Side-chain preferences of a minibinder against an elasmobranch ribonuclease T2-like protein

The target is a ribonuclease T2-like protein from Elasmobranchii, the sharks and rays, and the sequence may cover just one domain of it.

Target sequence: MALYSGMYLALLCTLAATTAAQVDMKDRCHWKCLIFAQLWPGSYCMTFTKFPCRIPAQVDGWTIHGLWPDGKRCCNRTWQLTREDIDSLQGDLNQYWPSLIKNDSFKFWKSEWYKHGTCGTCADSMSCPDKYFSRALELRTKFSIDKSLAAAGIKPSCDYSYTYEHIQSALGYLGTHVNLQCYIHKKQQILMQIKIPLSKDLSAGCHTDEENVSKSYNKPCTKKSEIYLYPFTTHPHNPCS

The starting minibinder, 64 residues long: MEIEMTRQDARMILFEFYGDDPEAIEEALNKIRRVRGGNPGPDEEFTPEEVAVVERYLAREWNQ

Backbone model:
């Protein structure tokens, strides 16, 4: 039992493909697609009633929810994230991948590594923690929802709403069809999460299981009504009141 | 200090950590229904025991 921990701690980035973990990596590499999920922090915080939801001051747009190898989880249960693994990335992670319910995001990143990052190690580009988190930060820049929406004239607004087709068309610059997920508030659709299917090489698009892409606690946005994207305010629970 | 948490809050706290797994969110909420012996309204506050269920789910992610 204790020997598993010792084997993984010192050698993670240099030996991920060549040791006893190699069998686990083959199993973890049986996935074809990843889901890159981004969250609008204002919409997420609107869903809360009594528990505090806070948007850190450096956050100025869409944030990473996760980078998820499709259909696999917890591929190496002994490989825990340390703060040292991501020390050089913490500034960017705090801006683009913050927890919205905790002041310290490390436990959120540790959970994302444990569940999902460990399943990406079969790909050389994500073979250790700093590579996994670096790739997700690069993907956030490459697949900027903020820029894609702004280029189509879609900006956060308390007054204007947009059609499903306008938003999906604006996101066409991402290079693939995306899954739009909404929160329903007083019969209005509020855009909350966007899931971007990626191929194993992290390029746009993949033929994922439609159930996995559409699975969310929040339902897919519908074409039946227009969609709001509210700005961040000092009152994140009620941004337009 | 007791943590103020409604059923809606618990769903969205779990969503941060289980965003890829809505079934895990429902599993946690079902355990809370069994503890209370009923389904709390979305704005109804959880008891300390129900908050503890949510915290145990979060701790599973943090202490693994």
């Amino acid at each position: 039992m204790a020997l598993y921990s010792g084997m993984y701690l010192a050698l993670l980035c240099t030996l991920a493909a060549t040791t006893a973990a190699q069998v686990d990596m083959k199993d973890r590499c049986h996935w074809k697609c990843l889901i890159f999920a981004q969250l609008w922090p204002g919409s997420y915080c609107m869903t809360f009633t009594k528990f505090p939801c806070r948007i850190p001051a450096q956050v100025d747009g869409w944030t990473i929810h996760g980078l998820w190898p499709d259909g696999k989880r917890c591929c190496n249960r002994t490989w825990q994230l340390t703060r040292e693994d991501i020390d050089s990335l913490q500034g960017d992670l705090n801006q683009y991948w913050p927890s919205l319910i905790k002041n310290d995001s490390f436990k959120f990143w540790k959970s994302e590594w444990y569940k999902h990052g460990t399943c990406g190690t079969c790909a050389d580009s994500m073979s250790c923690p700093d590579k996994y988190f670096s790739r997700a930060l690069e993907l956030r820049t490459k697949f900027s929802i903020d820029k894609s929406l702004a280029a189509a004239g879609i900006k956060p607004s308390c007054d204007y709403s947009y059609t499903y087709e306008h938003i999906q068309s604006a996101l066409g610059y991402l290079g693939t069809h995306v899954n739009l997920q909404c929160y329903i508030h007083k019969k209005q659709q509020i855009l909350m999460q966007i899931k971007i299917p990626l191929s194993k090489d992290l390029s746009a698009g993949c033929h994922t299981d439609e159930e996995n892409v559409s699975k969310s606690y929040n339902k897919p946005c519908t074409k039946k009504s227009e969609i709001y994207l509210y700005p961040f305010t000092t009152h994140p629970h009620n941004p337009c009141s | 200090m007791e943590i103020e948490m409604t059923r809606q809050d618990a769903r969205m706290i779990l969503f941060e950590f289980y965003g890829d797994d809505p079934e895990a969110i429902e599993e946690a909420l079902n355990k809370i229904r069994r503890v209370r012996g009923g389904n709390p309204g979305p704005d109804e506050e959880f008891t300390p025991e129900e908050v503890a269920v949510v915290e145990r789910y979060l701790a599973r992610e943090w202490n693994q």

The site runs from the target's Phe48 to Phe51 loop, across a largely hydrophobic surface around Tyr44, Ile101 and Phe108, to a basic region containing Arg73 and Lys115. The binder lays its first helix and the flanking loops along this surface, while the end of its third helix meets the target helix that carries Lys107 and Ser111. All the structures and effects described here are model predictions, and none has been tested by experiment.

1. Leucine in place of Glu61, in the binder's third helix, is predicted to strengthen binding. The glutamate hydrogen-bonds to target Ser111 and rests against Lys115. Leucine gives up that bond but lies against Ser111, Tyr114 and Lys115, which suggests that nonpolar contact with this helix is worth more than the carboxylate. Binder Trp62 also gains a hydrogen bond to the backbone of target Lys107. The mutation is carried forward.

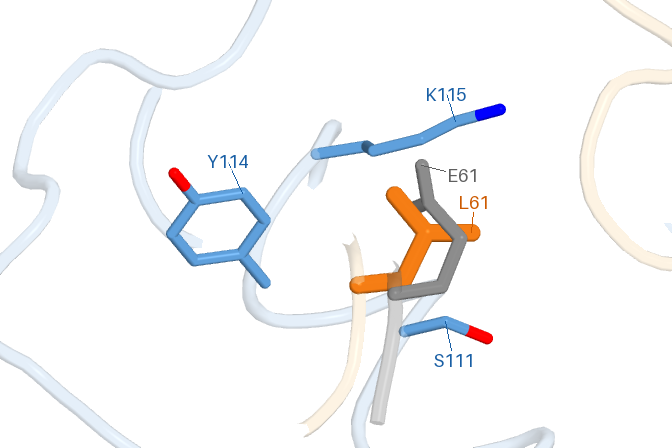
Leucine (orange) in place of binder Glu61 (gray), with target Ser111, Tyr114 and Lys115 in blue. These views use one predicted model apiece and draw its polar contacts as dashes; the description keeps to bonds found in a majority of the models.

2. With leucine in place of Glu16, in the first helix, binding is predicted to weaken. The glutamate sits against target Ile101 and Phe108 while hydrogen-bonding to Ser99 and the backbone of Leu100. Leucine keeps the packing and reaches Tyr44, but cannot make either bond. This spot probably needs a polar tip despite its hydrophobic surroundings, and Glu16 stays.

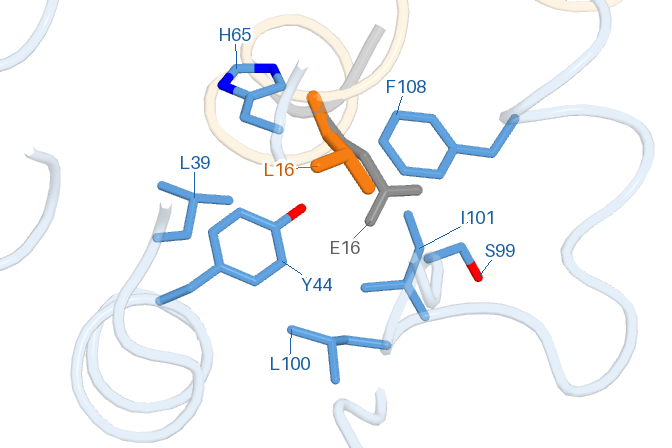
Leucine in place of binder Glu16, among target residues including Tyr44, Ser99, Leu100, Ile101 and Phe108.

3. Lysine in place of Arg60, in the third helix, is predicted to weaken binding. Arginine only grazes target Tyr114, and lysine keeps the charge but has no lasting contact. A few contacts slip elsewhere, including that of binder Phe17 with target Lys102, but the local change explains little. Arg60 is retained.

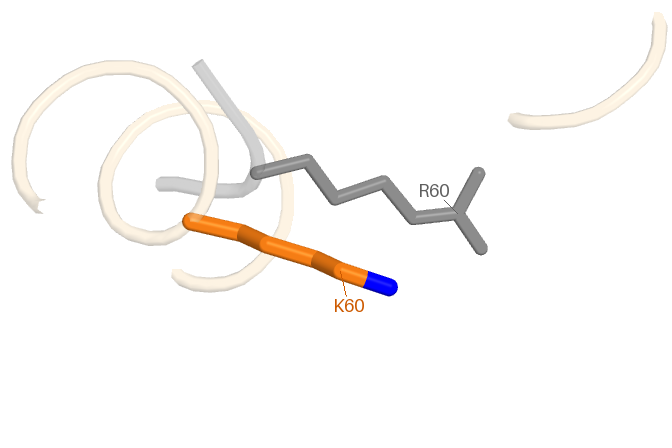
Lysine in place of binder Arg60, with no target residue near enough to be drawn.

4. The design with arginine in place of Gln64, the binder's last residue, is predicted to bind more weakly. Glutamine just brushes target Tyr114, whereas arginine packs against it and adds a backbone hydrogen bond to Gln80. It also brings a positive charge close to target Arg77, and that repulsion plausibly outweighs the added contact. The mutation is dropped.

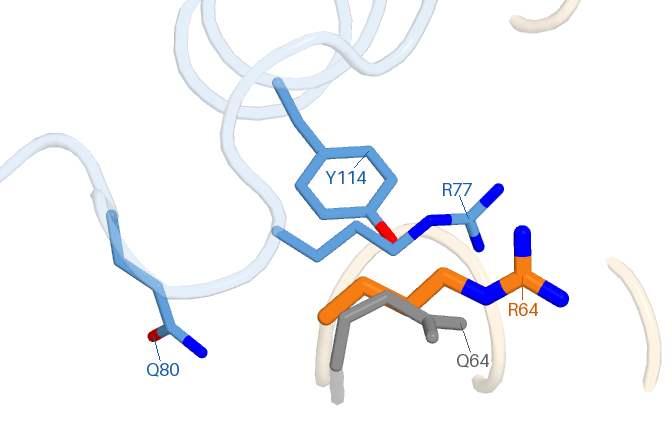
Arginine in place of binder Gln64, with target Arg77, Gln80 and Tyr114.

5. Tyrosine in place of Trp62, at the end of the third helix, is predicted to weaken binding. Both rings lie against target Lys102 and Lys107, and tyrosine also touches Ser111. However, tryptophan's hydrogen bond to the Lys107 backbone disappears, as does its backbone bond to Lys110. Binder Glu16 also loses its bond to target Leu100, so part of the cost may be indirect. Trp62 stays.

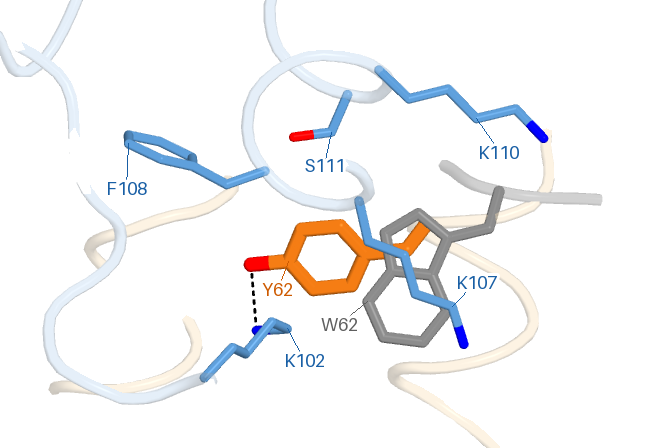
Tyrosine in place of binder Trp62, with target Lys102, Lys107, Phe108, Lys110 and Ser111.

6. Glutamine in place of Asp9, in the first helix, is predicted to weaken binding greatly. The aspartate nestles into a target loop, hydrogen-bonding to the backbone of Thr49, Lys50 and Phe51 and to the Thr49 side chain. A short carboxylate is well suited to gathering backbone NH groups, and the longer, neutral glutamine probably cannot do the same. The variant cannot be placed reliably on the target, so its contacts are uncertain. Asp9 is kept.

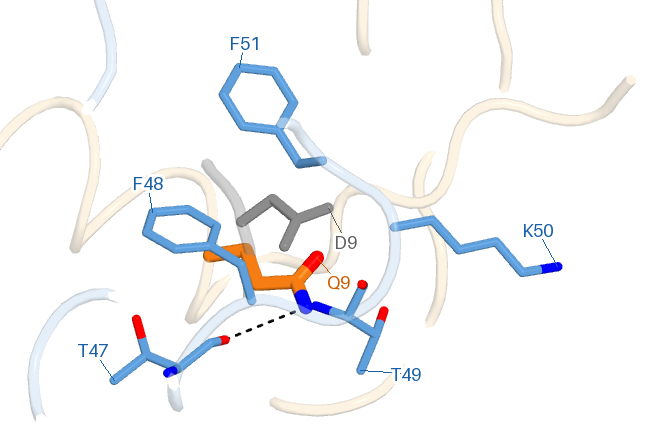
Glutamine in place of binder Asp9, with target Thr47 through Phe51.

7. With isoleucine in place of Asp21, in the loop after the first helix, predicted binding falls sharply. Aspartate forms a salt bridge with target Arg73, while isoleucine only skims Arg73 and His116. The neighbouring binder Asp20 loses its own salt bridge and backbone hydrogen bond to Arg73 as well. The two aspartates seem to hold this arginine together, and Asp21 remains.

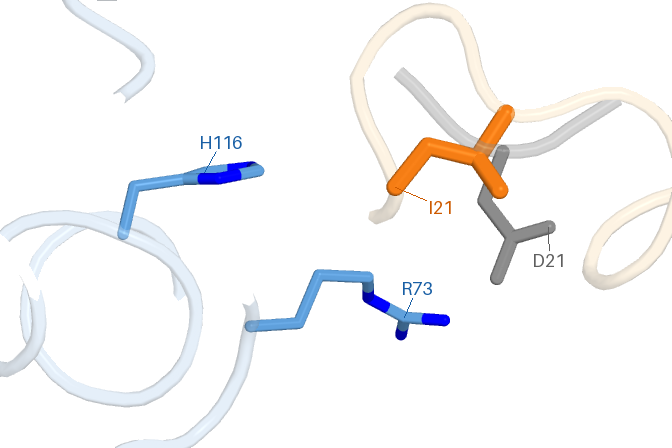
Isoleucine in place of binder Asp21, with target Arg73 and His116.

8. Leucine in place of Asp9 is predicted to weaken binding severely. Leucine branches much as aspartate does, but its side chain offers no hydrogen bonds to the target's Thr49 to Phe51 stretch. Again no trustworthy bound arrangement emerges. Taken with glutamine, this suggests that neither polarity nor shape alone replaces the carboxylate, which stays.

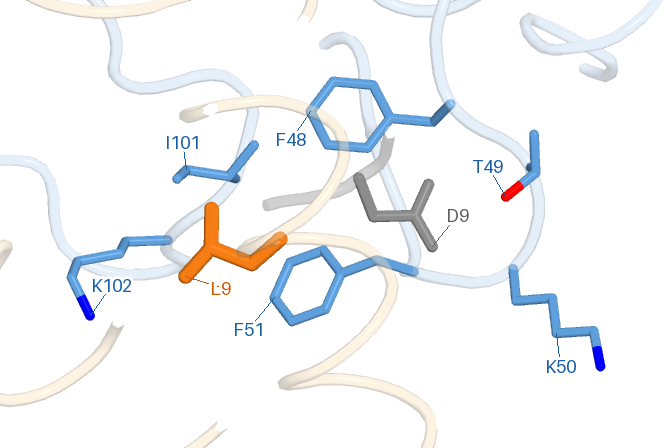
Leucine in place of binder Asp9, with the variant laid onto the earlier design's pose beside target Phe48 through Phe51, Ile101 and Lys102.

9. Phenylalanine in place of Tyr18, just past the first helix, is predicted to weaken binding. Either ring makes only glancing contact with target Lys115, so direct contacts do not explain the result. Nearby, binder Asp20 trades its bonds to target Arg73 for a salt bridge with Lys195, hinting that the hydroxyl helps position this loop. Tyr18 is retained.

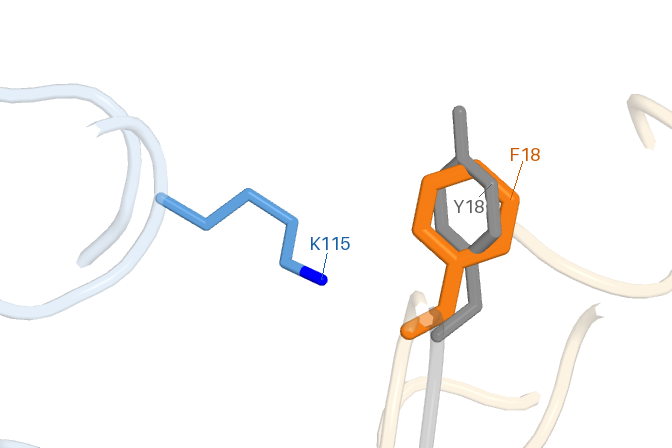
Phenylalanine in place of binder Tyr18, with target Lys115.

10. Putting phenylalanine in place of Leu61 weakens predicted binding. The ring still meets target Ser111 and Tyr114 but loses leucine's contact with Lys115, and binder Asp20 loses its salt bridges to Arg73 and Lys115. The cost may lie in these disturbed contacts with the basic region. Leu61 stays.

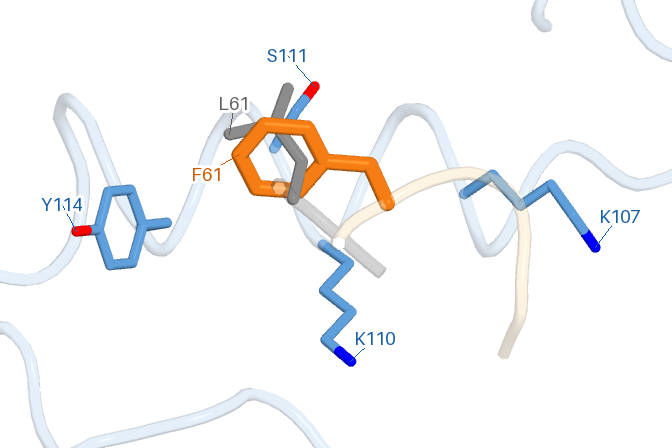
Phenylalanine in place of binder Leu61, with the old binder laid onto the new pose beside target Lys107, Lys110, Ser111 and Tyr114.

11. Glutamate in place of Lys31, in the second helix, is predicted to strengthen binding. Neither residue has a persistent contact with the target, so the interface offers no direct explanation. A more negative binder might suit this lysine-rich site, or the helix itself might benefit, but both ideas are conjecture. The best design so far now carries Leu61 and Glu31.

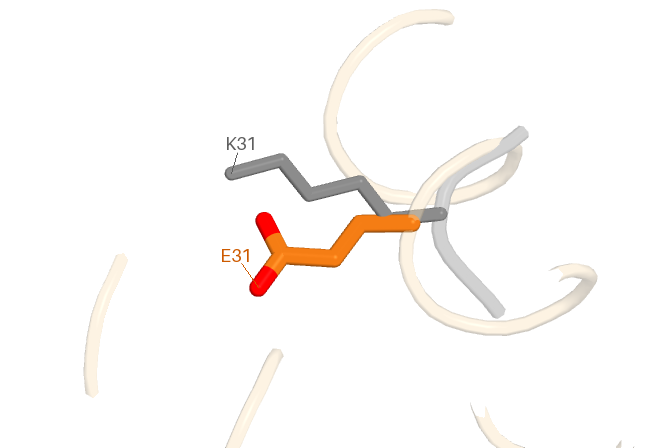
Glutamate in place of binder Lys31, with no target residue close enough to be drawn.

12. Tyrosine in place of Leu61 leaves predicted binding about the same. In the best design so far, leucine touches target Ser111 and Lys115. Tyrosine leaves Ser111, keeps Lys115, and adds Cys74, Tyr114 and a backbone hydrogen bond to Gln80. An aromatic ring can therefore fit here, and keeping Lys115 may be part of why tyrosine fares better than phenylalanine. With no clear gain, Leu61 remains.

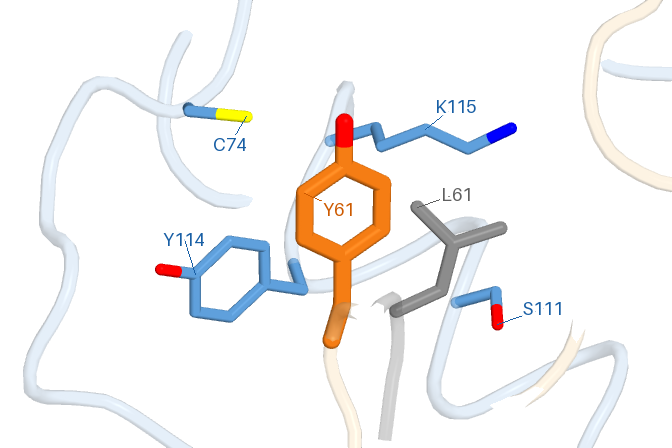
Tyrosine in place of binder Leu61, with target Cys74, Ser111, Tyr114 and Lys115.

13. With alanine in place of Tyr18, binding is predicted to weaken. Alanine makes a backbone hydrogen bond to target Lys115, which tyrosine hardly contacts. Yet binder Phe17 loses its backbone bond to that lysine, Leu61 no longer rests on it, and Asp20 loses its backbone bond to target Arg73. Both replacements of Tyr18 thus point to a role in supporting its neighbours, and it is kept.

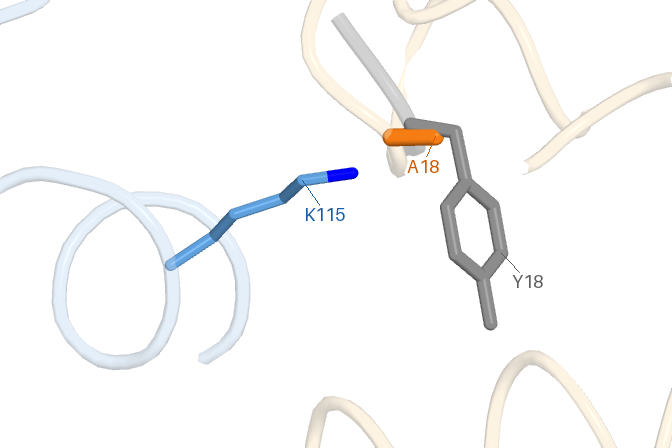
Alanine in place of binder Tyr18, with target Lys115.

14. Glutamate in place of Asn63, in the binder's tail, makes little difference to predicted binding. Asparagine leans on target Gln80, while glutamate finds no stable partner. Binder Trp62 exchanges its hydrogen bond to target Lys107 for a backbone bond to Lys110. The Gln80 contact appears to be worth little, and the mutation is not carried forward.

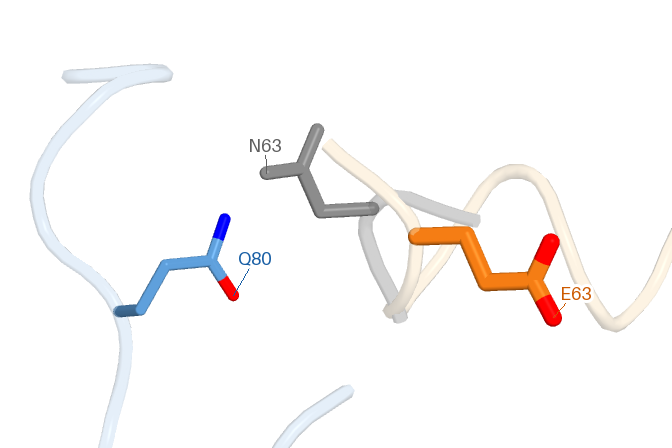
Glutamate in place of binder Asn63, with target Gln80.

15. The design with phenylalanine in place of Trp62 is predicted to bind about as well as the best design so far. The smaller ring stays against target Lys107 but gives up Lys102 and the bond to the Lys107 backbone, while its own backbone bonds to Lys110. Tryptophan's side-chain hydrogen bond thus looks dispensable, so losing it is unlikely to be the whole explanation for tyrosine's result here. Trp62 is retained.

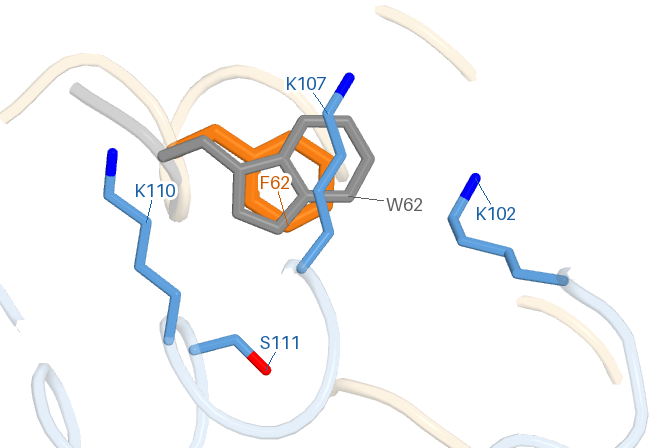
Phenylalanine in place of binder Trp62, with target Lys102, Lys107, Lys110 and Ser111.

16. Asparagine in place of Gln8, early in the first helix, leaves predicted binding essentially unchanged. Glutamine hydrogen-bonds to the backbone of target Thr47 and touches Thr49. Asparagine, one methylene shorter, scarcely reaches Thr47. These contacts apparently contribute little, and Gln8 stays.

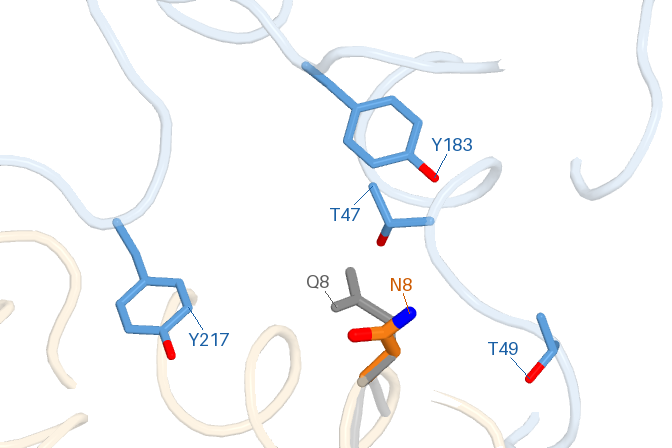
Asparagine in place of binder Gln8, with target Thr47, Thr49, Tyr183 and Tyr217.

17. Leucine in place of Phe46, in the loop before the third helix, is predicted to strengthen binding. Neither side chain keeps any contact with the target, so contacts do not account for the gain. Leucine may sit better within the binder's own fold, though that is only an inference. The mutation is carried forward.

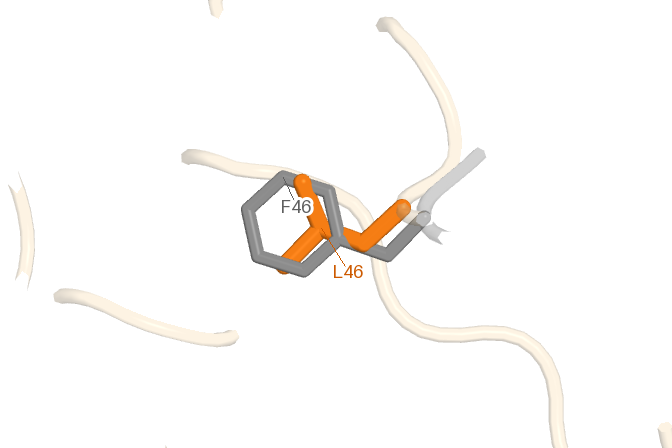
Leucine in place of binder Phe46, with no target residue near enough to be shown.

The best design overall combines leucine in place of Glu61, glutamate in place of Lys31 and leucine in place of Phe46. It is predicted to bind far more strongly than the starting design, and its interface is modelled with confidence.

Final sequence: MEIEMTRQDARMILFEFYGDDPEAIEEALNEIRRVRGGNPGPDEELTPEEVAVVERYLARLWNQ

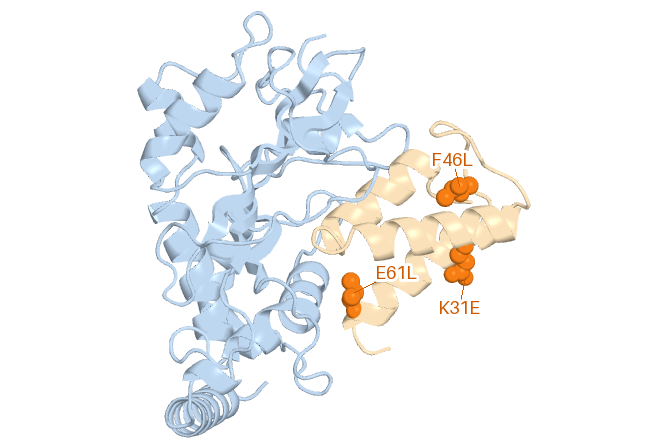
The whole final complex, with the target in pale blue, the binder in pale orange, and the changed side chains Glu31, Leu46 and Leu61 as orange spheres.

The predictions favor a binder that surrounds a hydrophobic helix face with well-placed acidic side chains. Binder Met12, Ile13, Phe15 and Phe17 cover target Tyr44, Phe48, Ile101, Phe108 and Met192, although no mutation tests them. Among the binder's acids, position 9 needs a short carboxylate for the target's Thr49 to Phe51 backbone, and position 16 favors a glutamate that reaches Ser99 and Leu100. Binder Asp21, alongside Asp20, engages target Arg73.

On the third helix, the predictions favor leucine or tyrosine at position 61, against target Lys115, and tryptophan or phenylalanine at 62, against Lys107. Binder Tyr18, Glu31, Leu46 and Arg60 are preferred despite little or no target contact, while positions 8 and 63 tolerate the changes tried. The main things to avoid are neutral replacements for the acids at 9 and 21. Smaller predicted penalties come with leucine at 16, phenylalanine at 61, tyrosine at 62, and a positive side chain at 64 near target Arg77.